# Designing a nanobody against a PadR family regulator

The target is a PadR family transcriptional regulator from unclassified Theionarchaea, possibly a single domain of it. The binding site is almost entirely helical. The binder is a 118-residue nanobody.

Target sequence: MRNEETGGDPKFEKNLISGIISLILLAITEKSKEPLYGYRIWKEMEARENGKVSLKQGTIYPVLRTLQKEGLLESEIRASESGPARKYYWITAKGKGTLKIWKESWYNTRDFVESILGGETHE

Starting nanobody: QVQLQESGGGLVQAGGSLRLSCAASGSISISSAMGWYRQAPGKEREFVAAISWKGTTVYADSVKGRFTISRDNAKNTVYLQMNSLKPEDTAVYYCAVMKLFRLEVDYWGQGTQVTVSS

Structure prediction before any mutation:
Amino acid sequence: MRNEETGGDPKFEKNLISGIISLILLAITEKSKEPLYGYRIWKEMEARENGKVSLKQGTIYPVLRTLQKEGLLESEIRASESGPARKYYWITAKGKGTLKIWKESWYNTRDFVESILGGETHE
Amino acid sequence: QVQLQESGGGLVQAGGSLRLSCAASGSISISSAMGWYRQAPGKEREFVAAISWKGTTVYADSVKGRFTISRDNAKNTVYLQMNSLKPEDTAVYYCAVMKLFRLEVDYWGQGTQVTVSS
Repeated sequence: MRNEETGGDPKFEKNLISGIISLILLAITEKSKEPLYGYRIWKEMEARENGKVSLKQGTIYPVLRTLQKEGLLESEIRASESGPARKYYWITAKGKGTLKIWKESWYNTRDFVESILGGETHE
Repeated sequence: QVQLQESGGGLVQAGGSLRLSCAASGSISISSAMGWYRQAPGKEREFVAAISWKGTTVYADSVKGRFTISRDNAKNTVYLQMNSLKPEDTAVYYCAVMKLFRLEVDYWGQGTQVTVSS
């Protein structure tokens, strides 16, 4: 749900996204040509889920903090004209290398699942 | 369950080389990365290098260009070739199997001491 959790979010979909959230957030920052603050990162997720987001906005901030602590992202606090200062994130060289590894892990996982399903989406 | 056993540590002069090995027993997912961390006395354990099953690598800045991680999937073994060693590389080196999509380690080895004298 794009708003607060008021119901309607499938628990199954939320659990799937939570399991790969680090991959998703790191990939979003890698694709961006500019540093992004947390709300903007969350909006990029929302845009790719057709206006729906399986996770609350607030759930990404602990993950972003962890990615920064591990050296995959850097951050800087920047002033804002219309609100509190915002923490902007961008990917590091270590982050780019780690993302390549995580993408391989994702594709291996995807291929495994599809090998069981027969490569089709029904039946 | 997975067990990791490191070997190849020891004492070496600055500028020298060492090769660490990490033999894994048990089943490791082909989706899991393996890597090396190190811990110097009085410091936190820090990332050194990781390698995917397909051979994609990532290195900490402090070792890039001097260390090379590799793996032999048939032997379930990961290697760390350490060249141009410096006294600041002195640490206990730990082999690790990493959780998918996380910087959290699933399994640690027991560690092997590397000491670089000036």

All structures and binding effects here are computed, and none is measured. Numbering runs sequentially along each chain, not by an antibody scheme. Substitutions are always in the binder, and each variant is compared with the template, the best design so far.

1. The Ser52Arg/Leu103His variant is predicted to reduce affinity greatly. It has no reliably modelled binding position. In the template, Ser52 in CDR2 hydrogen-bonds to target Glu104 and rests on target Ile101, while Leu103 in CDR3 lies against target Glu70 and Leu72. Either replacement could be responsible.

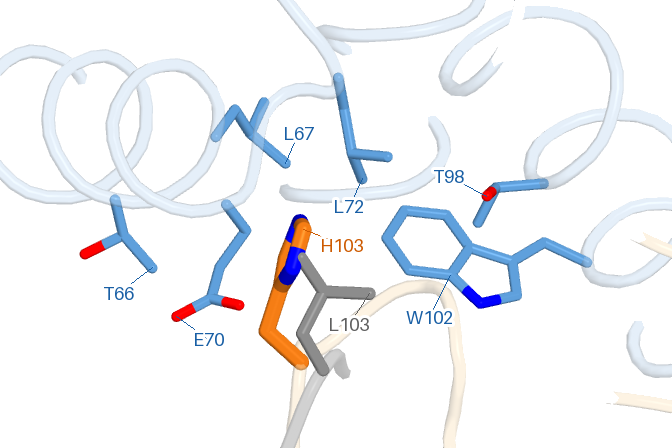
Leu103His overlaid on the template's pose near target Glu70 and Leu72, with the old side chain gray, the new orange and target residues blue. These views use one predicted model apiece and draw its polar contacts as dashes; a bond that most other predictions lack is treated as absent in the text.

2. When Leu100Phe/Leu103Phe is introduced, the predicted complex is much weaker. Its geometry is uncertain. Leu100 only grazes target Ser105 and Thr109, whereas Leu103 is already packed, so an added ring there may crowd the interface.

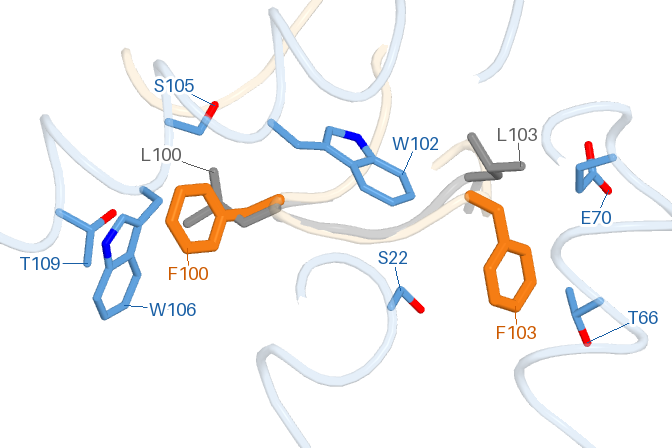
Leu100Phe and Leu103Phe with target Glu70, Trp102 and Ser105.

3. Ala50Glu/Phe101Gln likely makes a far looser binder. No dependable pose emerges. Phe101 sits among target Ile20, Leu23, Trp102, Ser105 and Trp106, a mostly hydrophobic pocket that probably suits an amide poorly. Glu50 also adds charge where alanine brushes target Ile101.

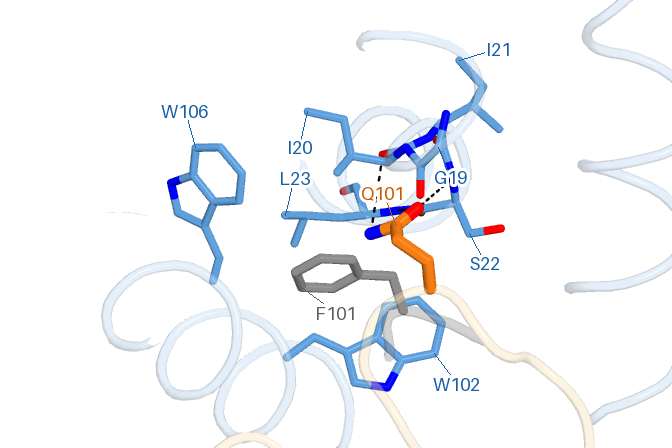
Phe101Gln with target Ile20, Leu23, Trp102 and Trp106.

4. The binder is changed by Ser31Asp/Ser52Trp, and severe impairment of binding is predicted. The complex cannot be modelled with confidence. Ser31 in CDR1 hydrogen-bonds through its backbone to target Ser105. Aspartate could keep that bond, but tryptophan cannot copy the Ser52 hydroxyl and may be too large.

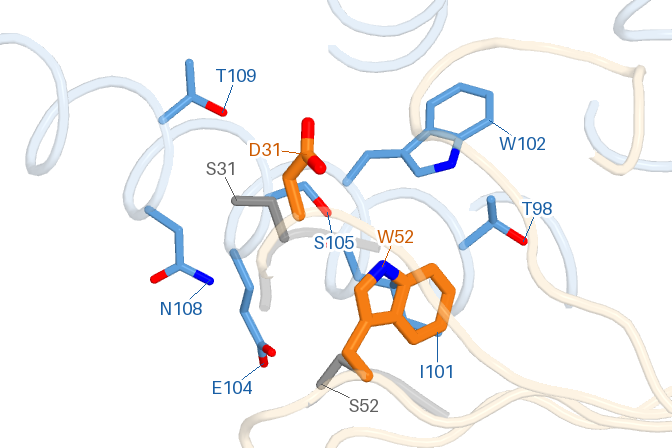
Ser31Asp and Ser52Trp overlaid on the template's pose near target Ile101, Glu104 and Ser105.

5. The predicted outcome of Lys54Arg/Thr56Ile/Val58Leu/Met98Trp is a large loss of binding. No clear pose results. Ile56 lacks the hydroxyl that bonds to target Glu104, and Leu58 adds bulk where valine meets target Lys94, Gly97 and Ile101. The four effects cannot be separated.

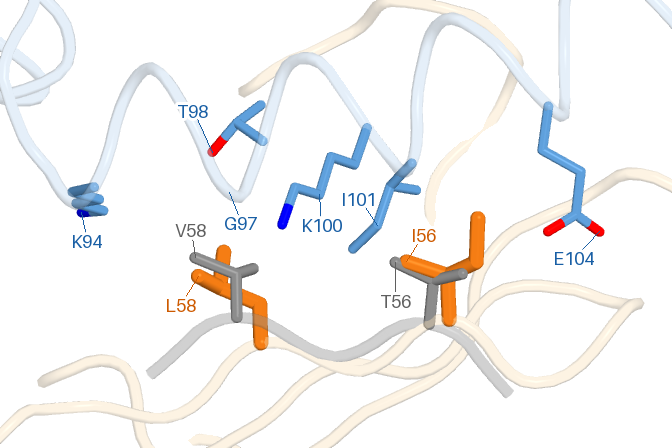
Thr56Ile and Val58Leu with target Gly97, Ile101 and Glu104.

6. The Ser31Asn/Trp53Arg/Leu100Phe/Phe101Pro variant is predicted to reduce affinity. Pro101 touches only target Gly19, while Phe100 takes over much of the pocket, meeting target Leu23, Trp102, Ser105 and Trp106. Asn31 gains a hydrogen bond to target Thr109, and position 53 stays off the interface. The relocated ring apparently compensates incompletely.

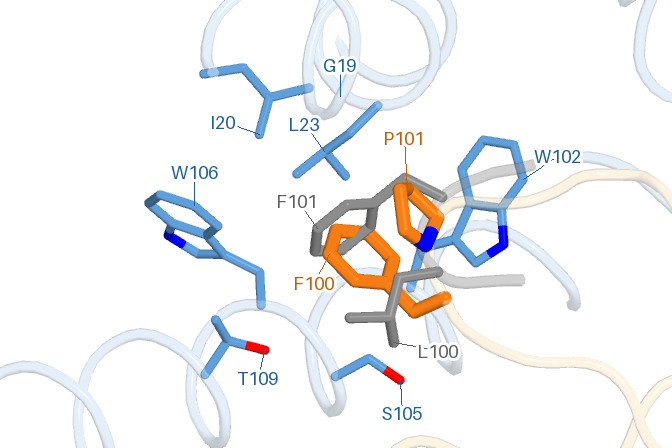
Leu100Phe and Phe101Pro with target Gly19, Leu23, Trp102 and Trp106.

7. When Ser52Arg alone is introduced, the predicted complex is much weaker. Again no pose is trustworthy, so this substitution could by itself account for variant 1. Although target Glu104 offers an opposite charge, the space beside target Ile101 probably cannot hold arginine.

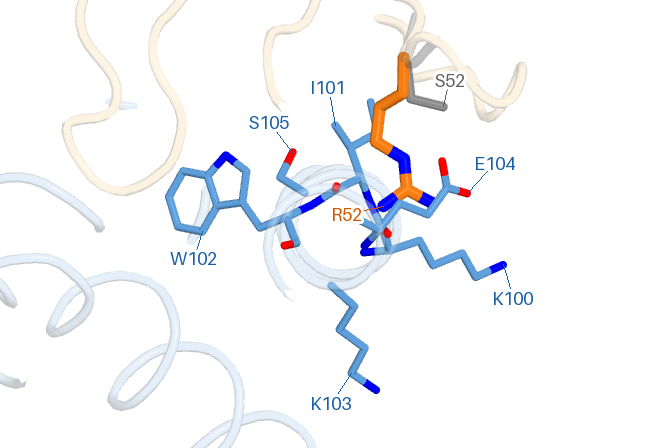
Ser52Arg overlaid on the template's pose near target Ile101 and Glu104.

8. Ser52Ala/Thr56Ser likely makes a looser binder. Ala52 still packs but loses its hydrogen bond to target Glu104. Ser56 keeps its own bond to that residue and adds another through its backbone. The Ser52 hydroxyl or the Thr56 methyl may therefore matter.

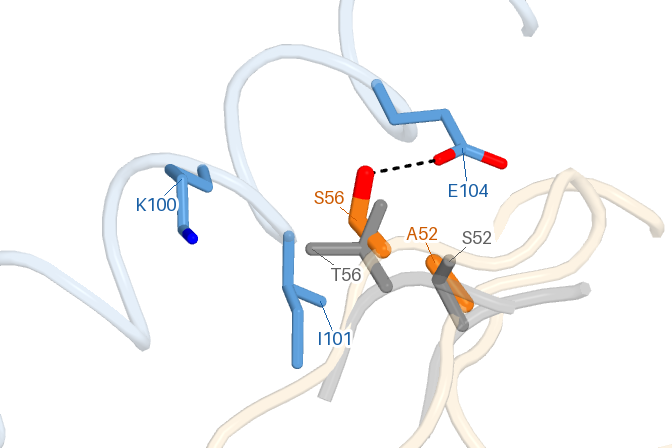
Ser52Ala and Thr56Ser with target Lys100, Ile101 and Glu104.

9. The binder is changed by Ser31His/Ala50Met/Val58His/Phe101Arg, and severe impairment is predicted. Its placement on the target is unresolved. Three small side chains grow, and a charge replaces the ring in the hydrophobic pocket, any of which could be costly.

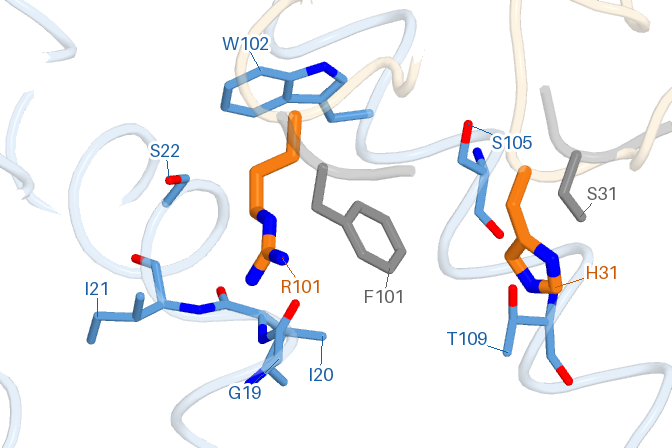
Ser31His and Phe101Arg overlaid on the template's pose near target Ile20, Trp102 and Ser105.

10. The predicted outcome of Lys54Gly/Val58Asn/Leu100Gln/Leu103Pro is a gain in binding. Where Lys54 only leaned on target Glu104, Gly54 makes a backbone hydrogen bond to it. Asn58 trades some packing for a bond to the backbone of target Lys94, and Gln100 settles against target Ser105. Pro103 keeps the leucine's contacts and adds target Thr66, Leu67 and Trp102. Credit cannot be divided, and all four enter the template.

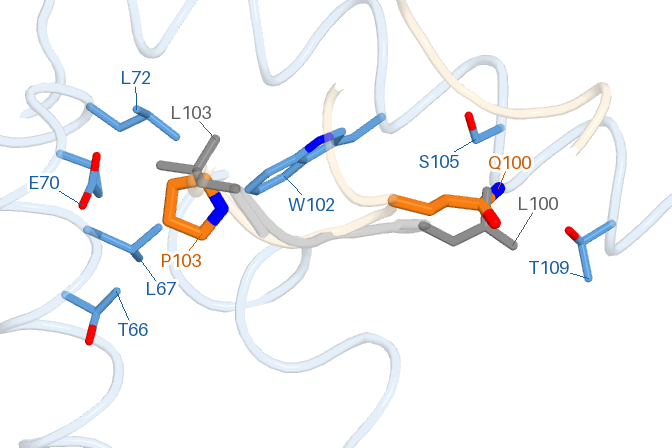
Leu100Gln and Leu103Pro with target Leu67, Glu70, Trp102 and Ser105.

11. The Thr56Arg/Arg102Asn variant is predicted to reduce affinity greatly. No reliable pose is found. Thr56 bonds to target Glu104 and packs against target Lys100 and Ile101, where arginine may bring crowding and charge repulsion. Binder Arg102 only skims target Ser18 and Trp102.

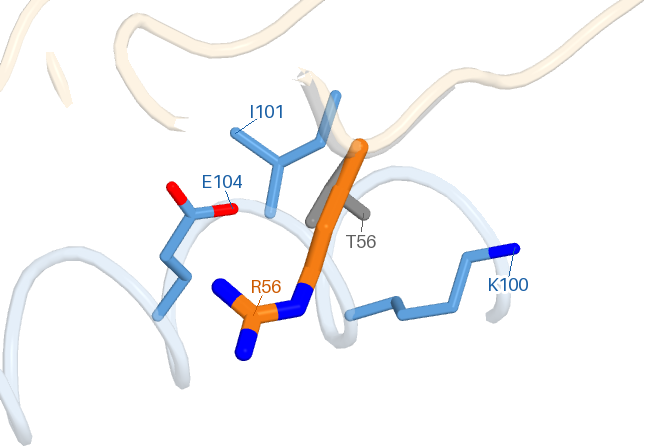
Thr56Arg overlaid on the template's pose near target Lys100, Ile101 and Glu104.

12. When Pro103Lys is introduced, the predicted complex is much weaker. The binding position becomes uncertain. Proline nestles against target Leu67, Leu72 and Trp102 and restrains the loop. A long, charged lysine probably does neither well, despite nearby target Glu70.

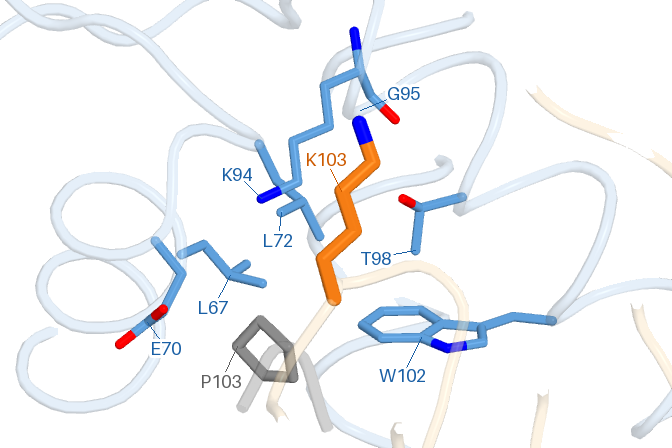
Pro103Lys overlaid on the template's pose near target Leu67, Glu70, Leu72 and Trp102.

13. Ser32Asp likely makes a tighter binder. Neither residue at this CDR1 position contacts the target steadily, so the effect is presumably indirect. Elsewhere, Gln100 gains a hydrogen bond to target Ser105, and binder Glu104 meets target Thr66. Asp32 joins the template.

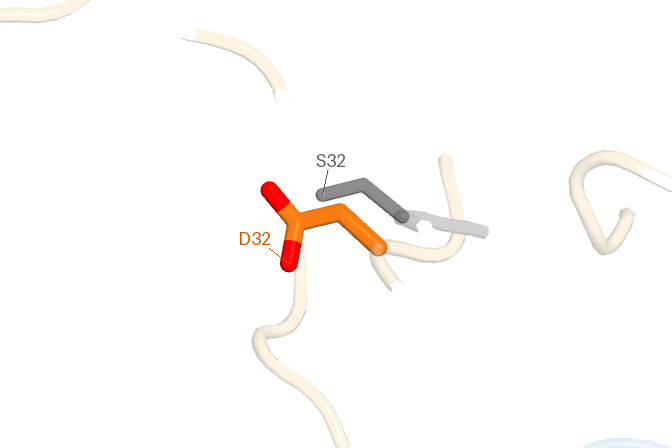
Ser32Asp, with no target residue close enough to draw.

14. The binder is changed by Ala33Ser/Arg102Glu, and severe impairment is predicted. No pose is well supported. Ala33 lightly touches target Ile101, and binder Arg102 grazes target Trp102. Such slight contacts do not explain the result.

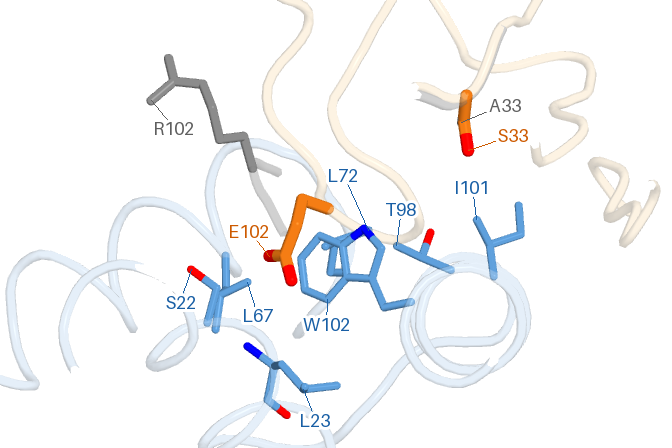
Ala33Ser and Arg102Glu overlaid on the template's pose near target Ile101 and Trp102.

15. The predicted outcome of Thr56Trp/Phe101Tyr is a large loss of binding. The modelled arrangement is unreliable. Tryptophan replaces the hydroxyl facing target Glu104 with bulk, while tyrosine brings a hydroxyl to the hydrophobic pocket. Either may fit badly.

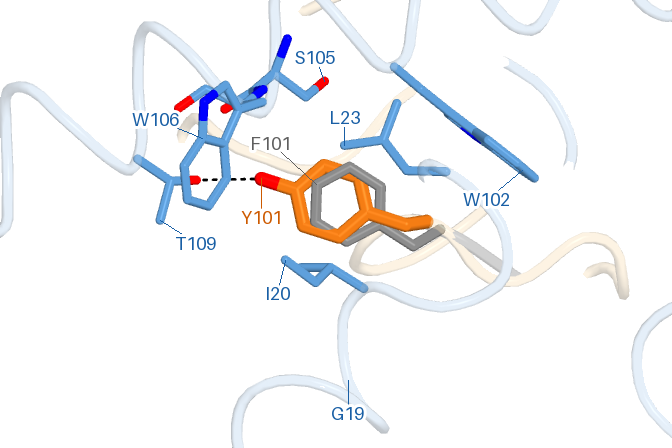
Phe101Tyr with target Ile20, Leu23, Trp102 and Trp106.

16. The Thr56Ile/Asn58Asp variant is predicted to reduce affinity. Ile56 still packs, but its bond to target Glu104 disappears, as does that of Gly54. Asp58 loses the bond to the backbone of target Lys94, plausibly because a carboxylate cannot donate hydrogen as an amide does. A new bond from the Thr57 backbone to target Lys100 apparently does not compensate.

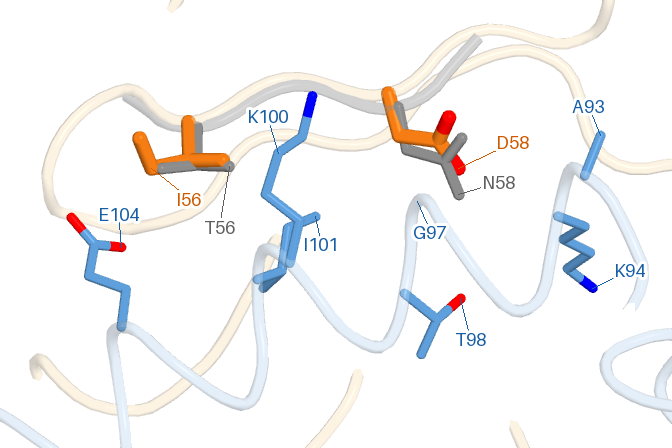
Thr56Ile and Asn58Asp with target Lys94, Gly97, Ile101 and Glu104.

17. When Met98Trp/Asp106Ala is introduced, the predicted complex is tighter. Neither CDR3 position contacts the target steadily, before or after, and binder Gln100 and Glu104 each lose some packing. Contacts thus do not explain the gain, though a change in loop conformation might. Both substitutions are carried forward.

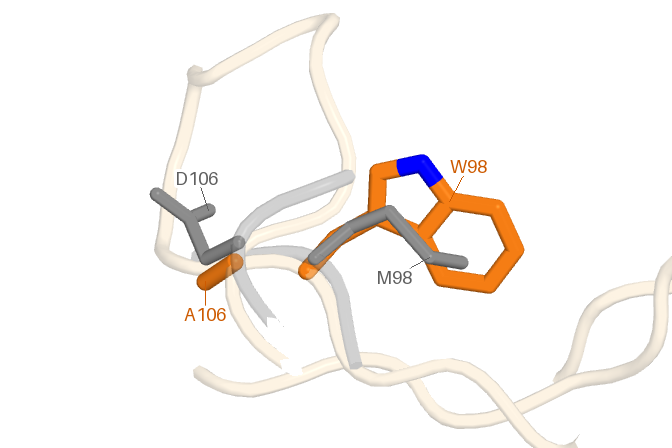
Met98Trp and Asp106Ala, with no target residue close enough to draw.

18. Asn58Ser/Phe101His/Arg102Glu/Glu104Gln likely makes a looser binder. Ser58 loses the hydrogen bonds to target Lys94 and Thr98. His101 bonds to the backbone of target Gly19 and Trp102 but no longer packs against target Ile20 or Ser105. Glu102 remains marginal, and Gln104 adds contact with target Thr66. The new contacts seem not to repay those lost.

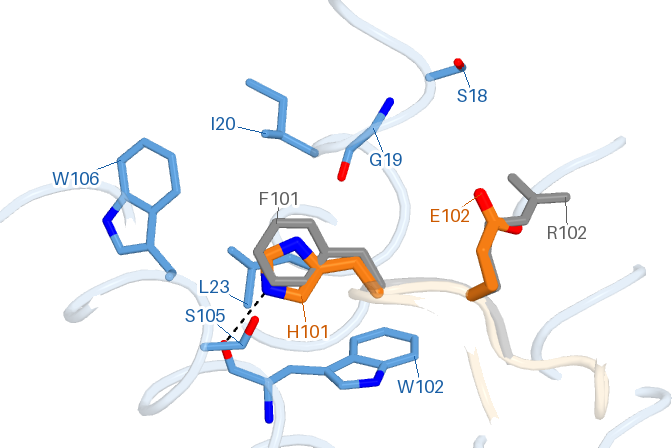
Phe101His and Arg102Glu with target Gly19, Ile20, Trp102 and Trp106.

The best design is variant 17, which carries Ser32Asp/Lys54Gly/Val58Asn/Met98Trp/Leu100Gln/Leu103Pro/Asp106Ala. Its interface is modelled with confidence, and it is predicted to bind far better than the starting nanobody.

Final sequence: QVQLQESGGGLVQAGGSLRLSCAASGSISISDAMGWYRQAPGKEREFVAAISWGGTTNYADSVKGRFTISRDNAKNTVYLQMNSLKPEDTAVYYCAVWKQFRPEVAYWGQGTQVTVSS

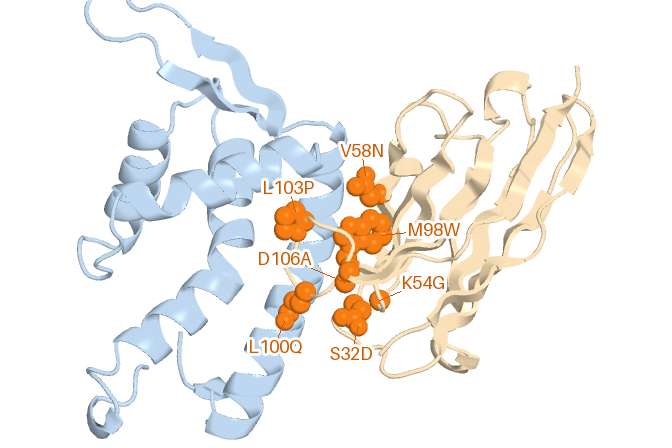
The final complex, with the target pale blue, the binder pale orange and side chains that differ from the start as orange spheres.

For this target, the predictions favor two compact hydrophobic residues in CDR3: Phe101 in the pocket of target Ile20, Leu23, Trp102 and Trp106, and Pro103 against target Leu67, Glu70 and Trp102. Beside them, the Gln100 amide bonds to target Ser105 and Thr109.

In CDR2, they favor small hydrogen-bond donors. The Ser52 and Thr56 hydroxyls and the Gly54 backbone converge on target Glu104, while the Asn58 amide reaches target Thr98 and the backbone of target Lys94. Framework Tyr37 and Phe47 also engage that lysine. Away from the interface, Asp32 and the Trp98/Ala106 pair are favored for reasons that remain unclear.

The predictions argue against bulk or lost hydroxyls at binder positions 52 and 56, replacing Phe101, and lysine at 103. Only Ser52Arg and Pro103Lys are shown to be unfavorable on their own, and the other cautions are inferred from combined substitutions.